# Reshaping a minibinder against a DUF2058 family protein

The target is a DUF2058 family protein from a Pseudomonadota bacterium, possibly a single domain of it. The site spans several strands, a neighboring helix and a loop near the C-terminus, and an 81-residue, three-helix minibinder meets it with its first two helices.

Target sequence: MNLRDQLIKSGLATKEQAKRAERTLTKTQHQKSLEARQKKSDAALAEAEEKARLENELDEKHAEAKTKARDAQLIVQRTIDILTRGALNDPKAKDSYFFSMPDGQIAKIQVNEWQTMQLAAGHLAIAFLEGETQFVLISVENAEKVMQYHPHAIVCLHRPGKP

Starting binder: GEEEEEEEEEALEILYSAQENVKEFYKKYEKGKLDKDLFKEFAENVLSIIKRLEKSMPGPSPQIERMIKIIKAFLKRLLKQ

Folding the sequences together gives this model.
């Protein structure tokens, strides 16, 4: 027994009133169903757009990191080229020149007599790349080039003195 | 003249570098962060630098002569310990 029949049987509504109420109720339920489907579709689209945006942000961050790593590699390669071409190390050198590294560690490099005096006078510098095994003796001119791009590679350079 | 003045400036630079190294190495030695044998080798190296400078410059200015004496006296005293 449906609601229309119960109302007519009880005398609470005419047949016409019950029929109209049923039609209005059905129409309202259909309208709500359509609105719910639209809201769910809108929410799914918004979620997909947010996912795409976040994925693009991640991709951009990864691309930036790759570029930074490549630029850093180019700087290191340039430094290696300068040090390789400008190396003044004497394989027959027997003298030691002692210096303090920037981290405070004590180190020494093998040098000849002329290089000892030139280092002390500030005309030569000592370079060292992370991952390498030997100190490289270079001119102050080459050290200045290296310091423009890779200052941490220069571990000893005596500047003109102060009193 | 100009050549003599440049020679003196270079000698002062060498002595300033030596003095700064001596100060830094002695500070580490005093704190026990530098072993005695390594400090001795360093000190002998500095004295060798000064000897080479003296040989290249037989008539130094009073300022250069004074700096040489101070550094030599300090290092020789420490080497006797």
């Amino acid at each position: 027994m449906n609601l229309r029949d119960q109302l007519i049987k009880s005398g609470l509504a005419t047949k016409e009133q019950a029929k109209r109420a049923e039609r209005t109720l059905t129409k309202t339920q259909h309208q709500k169903s359509l609105e719910a489907r639209q809201k769910k579709s809108d929410a799914a689209l918004a979620e997909a757009e947010e996912k795409a945006r976040l994925e693009n942000e991640l991709d951009e961050k990864h691309a930036e990191a790759k570029t930074k790593a490549r630029d850093a590699q180019l700087i290191v390669q340039r430094t290696i080229d300068i040090l390789t071409r400008g190396a003044l190390n004497d394989p027959k050198a027997k003298d030691s020149y002692f210096f303090s590294m920037p981290d405070g560690q004590i180190a020494k490099i093998q040098v000849n007599e002329w290089q000892t005096m030139q280092l002390a006078a500030g005309h030569l510098a000592i370079a060292f790349l992370e991952g390498e095994t030997q100190f490289v003796l270079i001119s102050v001119e080459n050290a200045e080039k290296v310091m423009q791009y890779h200052p941490h590679a220069i571990v000893c350079l005596h500047r003109p003195g102060k009193p | 003249g100009e050549e003599e003045e440049e020679e003196e400036e270079e000698a002062l630079e060498i002595l300033y570098s030596a003095q700064e190294n001596v100060k830094e190495f002695y500070k580490k030695y005093e704190k026990g962060k530098l072993d005695k044998d390594l400090f001795k080798e360093f000190a002998e190296n500095v004295l060798s630098i000064i000897k080479r400078l003296e040989k290249s410059m037989p008539g130094p200015s009073p300022q250069i002569e004074r700096m040489i004496k101070i550094i030599k006296a300090f290092l020789k005293r420490l080497l006797k310990q």

All structures and binding outcomes here are computed predictions, and none has been measured in an assay. Each round makes substitutions in the baseline, the best binder so far, and is judged against it.

## Round 1: Asn45 to Ser

Asn45 to Ser is predicted to make the binder more potent, and it enters the baseline. On helix 2, Asn45 packs against target Phe98 and hydrogen-bonds to the backbone of target Ser96. Serine keeps only the packing, so a smaller side chain may simply fit better against this strand.

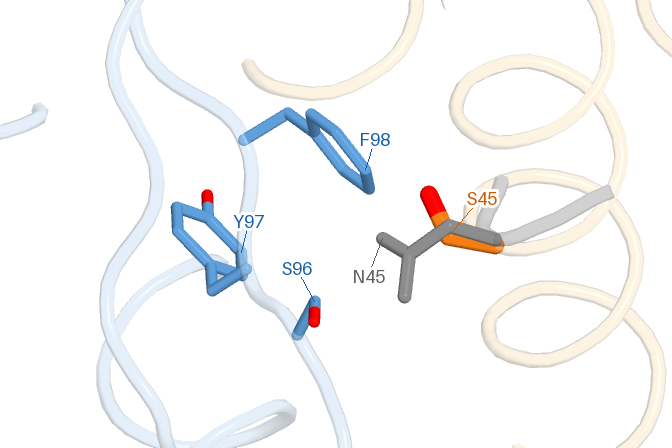
Asn45 to Ser, with the old side chain gray, the new one orange, and target Ser96, Tyr97 and Phe98 blue. Only one of the repeated predictions is pictured each time, with dashes for its possible hydrogen bonds; the description keeps to bonds found in a majority of the models.

## Round 2: Glu41 to Leu, Phe42 to Trp

With this pair, the binder is expected to bind far less strongly. Both original residues touch target Phe98, and Glu41 forms a salt bridge with target Lys108. The variant cannot be placed reliably. Lost charge pairing or crowding by tryptophan could be responsible.

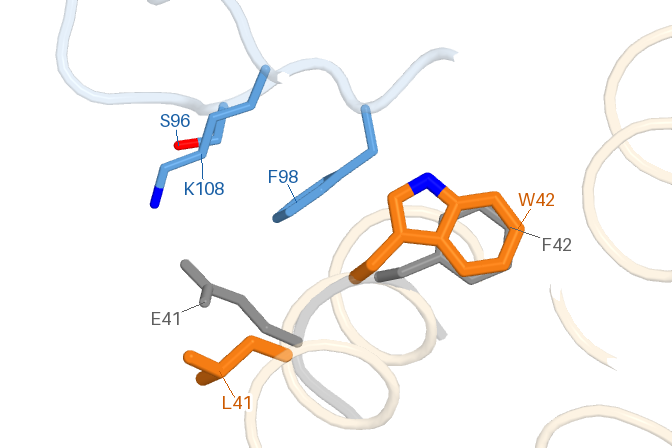
Glu41 to Leu and Phe42 to Trp, overlaid on the baseline pose beside target Phe98 and Lys108.

## Round 3: Ile49 to Phe

Once Ile49 becomes Phe, the modelled complex is much less stable. Either side chain reaches from helix 2 to target Thr116 and Met117, but binder Ser17 now loses target His158, and binder Arg52 loses target Met117. The larger ring may wedge the surfaces apart.

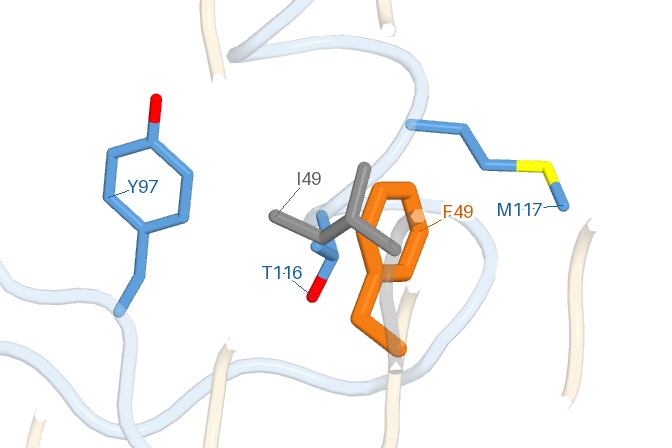
Ile49 to Phe beside target Thr116 and Met117.

## Round 4: Ile14 to Val, Leu34 to Ser, Ser45 to Phe, Arg52 to Lys

This set seems to hurt predicted binding badly. In the baseline, Ile14 and Arg52 meet the target helix, while Leu34 and Ser45 touch target Ile106 and Phe98, respectively. No dependable binding arrangement emerges, and the four effects cannot be separated.

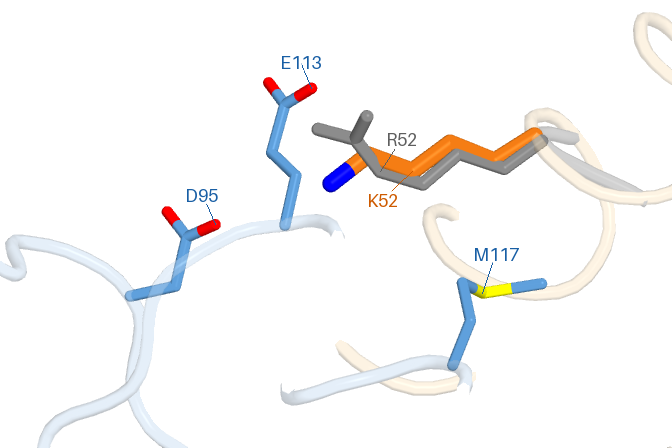
Arg52 to Lys, overlaid on the baseline pose near target Asp95, Glu113 and Met117.

## Round 5: Glu10 to Ala, Glu65 to Ala, Leu78 to Val, Gln81 to Leu

Together these substitutions leave the binder far less potent in the prediction. Only Glu10 has a steady partner, target Ala121, which alanine no longer reaches. The others lie in helix 3 and the tail, so contacts alone hardly explain so large a drop.

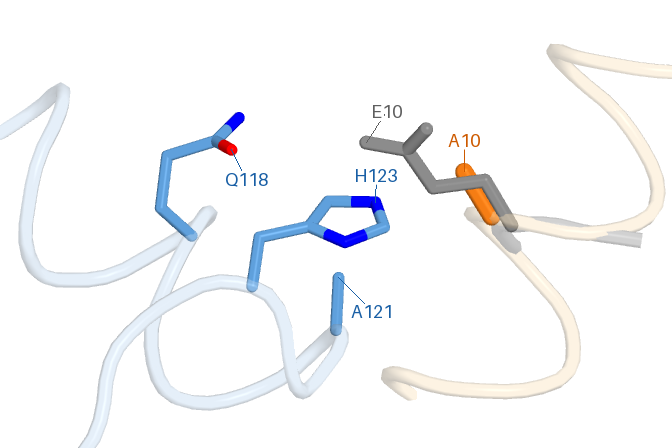
Glu10 to Ala near target Gln118, Ala121 and His123.

## Round 6: Phe25 to Leu, Glu41 to Trp

A binder carrying both should, by computation, bind much more weakly. Phe25 on helix 1 rests against target Phe98, Phe99 and Ile106. The variant's placement is uncertain, but leucine may cover that hydrophobic patch less well, and tryptophan cannot replace the salt bridge from Glu41 to target Lys108.

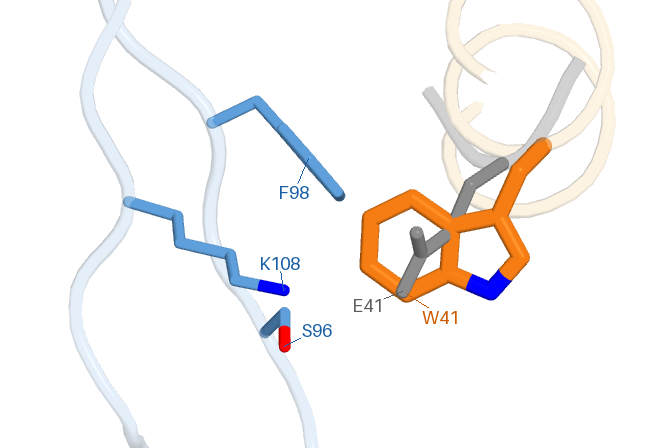
Glu41 to Trp, overlaid on the baseline pose beside target Phe98 and Lys108.

## Round 7: Glu10 to Lys, Ile14 to Met, Glu24 to Gln, Lys28 to Glu

With these helix 1 substitutions, the predicted complex is far less stable. Glu10 and Ile14 originally lie against the target helix, Glu24 hydrogen-bonds to target Ser100, and Lys28 to the backbone of target Gly104. The variant finds no convincing orientation, perhaps because of the two charge reversals, though neither is tested alone.

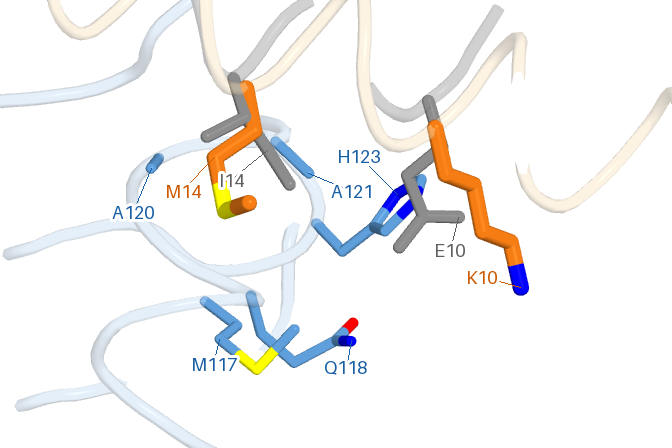
Ile14 to Met and Glu10 to Lys near target Met117, Ala120 and Ala121.

## Round 8: Ile14 to Gln, Phe25 to Val, Phe42 to Ile, Ser45 to Phe

This combination appears very damaging to computed binding. It removes two rings around target Phe98, adds one where a small serine sits, and makes a hydrophobic contact with the target helix polar. Any of these could matter, since the new contacts cannot be modelled reliably.

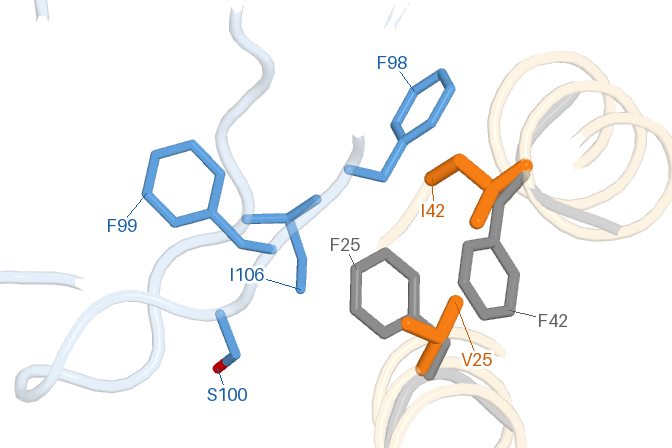
Phe25 to Val and Phe42 to Ile, overlaid on the baseline pose beside target Phe98, Phe99 and Ile106.

## Round 9: Glu10 to Ile, Glu13 to Gln, Glu24 to Asp, Ile49 to Val

These four substitutions lower the binder's predicted potency. Asp24 keeps the hydrogen bond to target Ser100, binder Lys28 adds another, and Gln13 gains contact with target Ala121. However, Ile10 only grazes that alanine, and Val49 scarcely reaches target Thr116 and Met117. Looser packing may outweigh the gains.

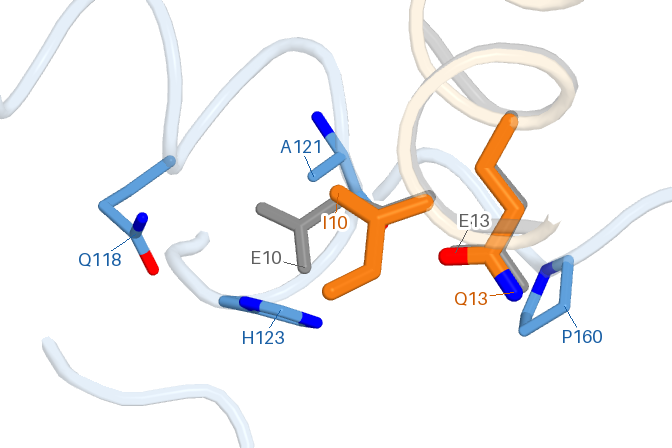
Glu13 to Gln and Glu10 to Ile near target Ala121 and Pro160.

## Round 10: Arg52 to Met

If Arg52 becomes Met, the binder is expected to hold the target far less tightly. Methionine still packs from helix 2 against target Glu113 and Met117, but cannot form arginine's salt bridge with the glutamate. Target Met117 also trades binder Ile49 for Leu53. The missing positive charge is a likely cause.

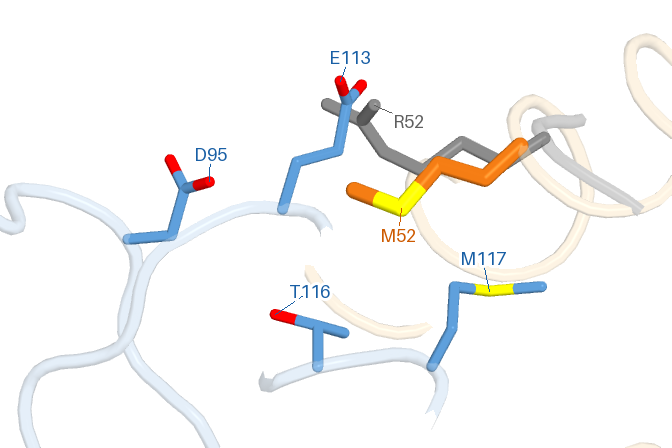
Arg52 to Met beside target Asp95, Glu113 and Met117.

## Round 11: Glu8 to Asn, Ile14 to Tyr

With this pair, the modelled complex is more stable, and both join the baseline. Position 8 has no steady target contact either way. Ile14 touches target Met117, Ala120 and Ala121, whereas tyrosine covers target Thr116, Met117 and Ala120.

Binder Ser45 gains a hydrogen bond to the backbone of target Ser96 and binder Leu53 reaches target Met117, while binder Glu10, Glu13 and Ser17 give up contacts. The ring plausibly reseats the binder along the target helix, although its effect is not isolated.

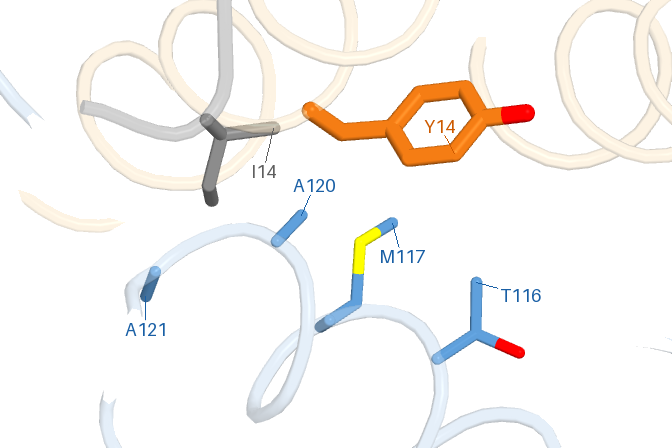
Ile14 to Tyr beside target Thr116, Met117, Ala120 and Ala121.

## Round 12: Phe25 to Tyr, Lys28 to Ser

These two seem to weaken predicted binding. Tyr25 hydrogen-bonds to the target backbone at Phe99 and Ser100, but stops packing against target Phe98 and Phe99. Ser28 loses lysine's contacts with target Gly104 and Ile106. The new hydrogen bonds apparently do not repay these losses.

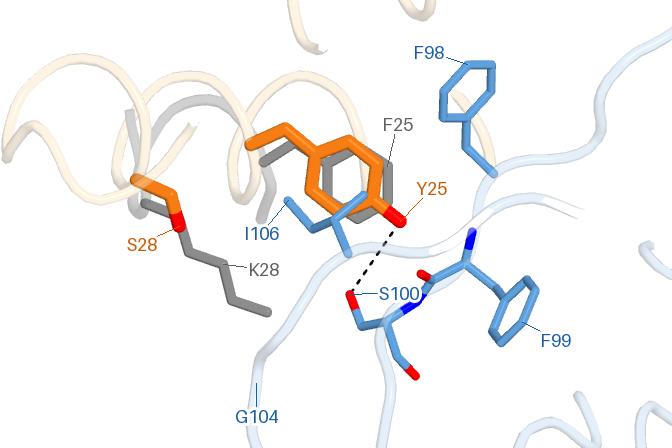
Phe25 to Tyr and Lys28 to Ser near target Phe98, Phe99, Ser100 and Gly104.

## Round 13: Phe25 to Val

Phe25 to Val alone makes the binder much less potent, as modelled. Valine retains target Ile106 but misses target Phe98 and Phe99, and binder Leu38 and Leu53 also lose packing. This suggests that the patch needs a broad hydrophobic side chain.

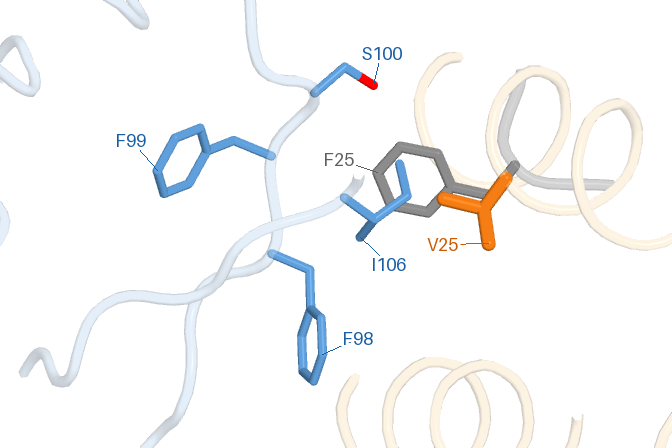
Phe25 to Val beside target Phe98, Phe99 and Ile106.

## Round 14: Glu13 to Phe, Ser17 to Val, Pro58 to Ser, Leu78 to Val

Given these four, the binder is predicted to bind more strongly, and all are carried forward. On helix 1, Phe13 packs against target Ala121 and Pro160, which glutamate only brushes. Val17 keeps target Ala120 and adds target His158. Positions 58 and 78 stay off the interface. Added nonpolar contact may help, but no single substitution can take the credit.

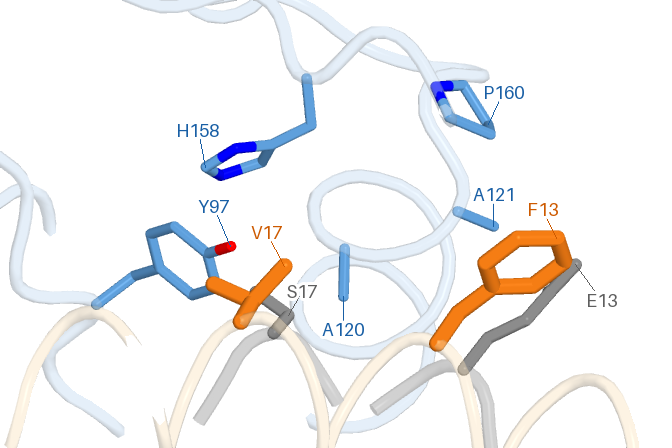
Glu13 to Phe and Ser17 to Val near target Ala120, Ala121, His158 and Pro160.

## Round 15: Ala11 to Met, Leu38 to Ile

With both, the computed complex is about as stable as before, so the baseline stands. Position 11 makes no lasting target contact. Leu38 packs against target Phe98 and Ile106, while isoleucine merely skims the former. Binder Arg52 also loses its salt bridge to target Glu113, suggesting that this pairing is not always essential.

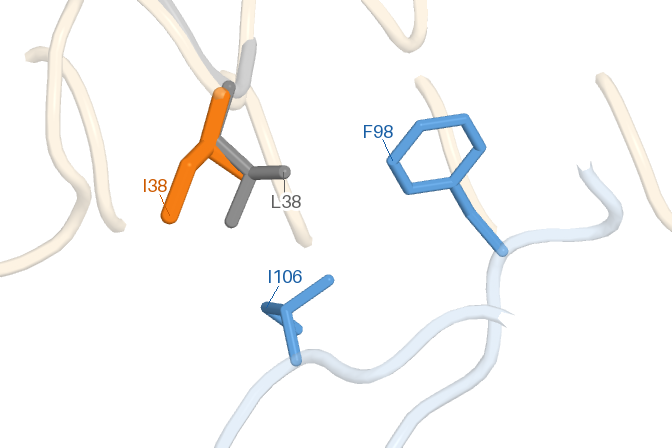
Leu38 to Ile beside target Phe98 and Ile106.

## Round 16: Gly1 to Ser, Phe13 to Asn

This pair looks neutral for predicted binding and is not kept. Position 1 is off the interface. Asn13 touches target Ala120 and Ala121 but gives up target Pro160, so the ring at position 13 appears dispensable.

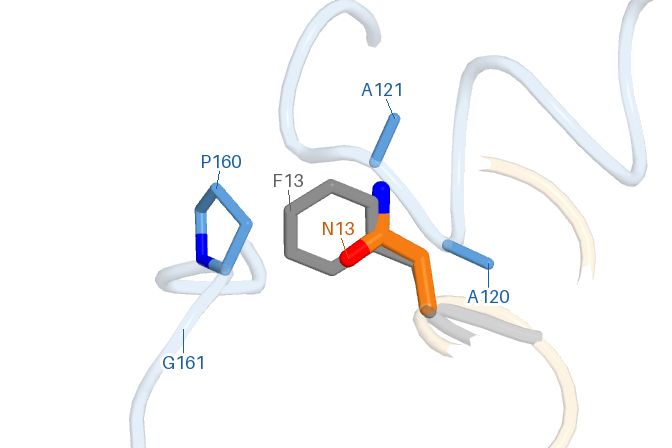
Phe13 to Asn near target Ala120, Ala121 and Pro160.

## Round 17: Glu10 to Arg

Glu10 to Arg leaves predicted potency about equal, and the baseline is unchanged. Glutamate rests against target Met117, which arginine hardly reaches. Tolerance of a charge reversal suggests that charge matters little here.

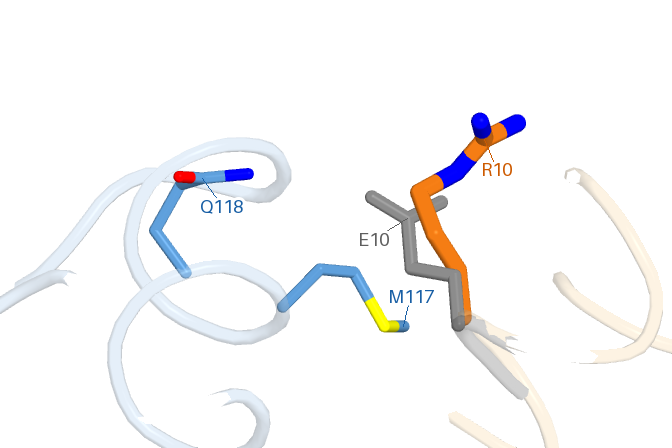
Glu10 to Arg near target Met117 and Gln118.

## Round 18: Phe13 to Arg, Leu38 to Ile

With these two, the binder is expected to bind about as strongly, and neither is adopted. Arg13 keeps target Ala121 but not Pro160, Ile38 only grazes target Phe98, and binder Ser45 loses target Ser96 and Phe98. The contacts do not explain why these losses cost so little.

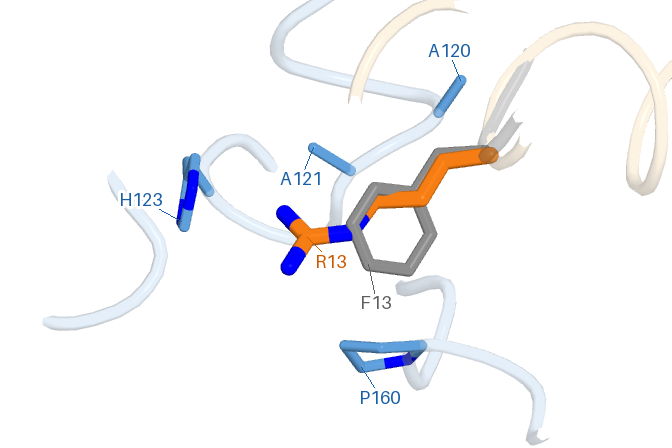
Phe13 to Arg near target Ala121 and Pro160.

## The resulting design

The best design is the baseline from round 14, predicted to bind far better than the start and with a confidently modelled interface. It carries Glu8 to Asn, Glu13 to Phe, Ile14 to Tyr, Ser17 to Val, Asn45 to Ser, Pro58 to Ser and Leu78 to Val.

Final binder: GEEEEEENEEALFYLYVAQENVKEFYKKYEKGKLDKDLFKEFAESVLSIIKRLEKSMSGPSPQIERMIKIIKAFLKRVLKQ

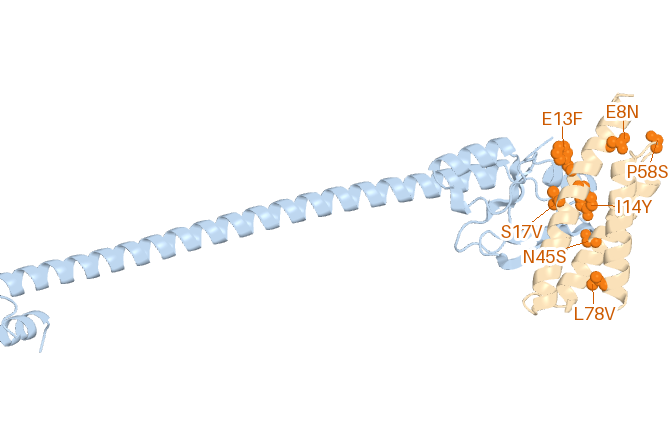
The whole final complex, with the target pale blue, the binder pale orange and the substituted side chains as orange spheres.

## What this target wants from a binder

On the strands, the predictions favor hydrophobic cover for target Phe98, Phe99 and Ile106. Binder Phe25 supplies it most clearly, joined by Leu34, Leu38 and Phe42, with a small serine preferred at position 45. Around this patch, the best design keeps binder Glu24, Lys28 and Glu41 as polar partners for target Ser100, Gly104 and Lys108, though none is tested alone.

Along the target helix and loop, the predictions favor binder Tyr14 and Val17, each introduced alongside other substitutions. They also prefer isoleucine at binder position 49 and arginine at 52, facing the acidic target Asp95 and Glu113. Binder positions 10 and 13 tolerate quite different side chains in the final design.

The predictions argue against shrinking binder Phe25, putting a bulky ring at position 49, replacing Arg52 with a neutral side chain, or reshuffling several large residues around target Phe98 at once.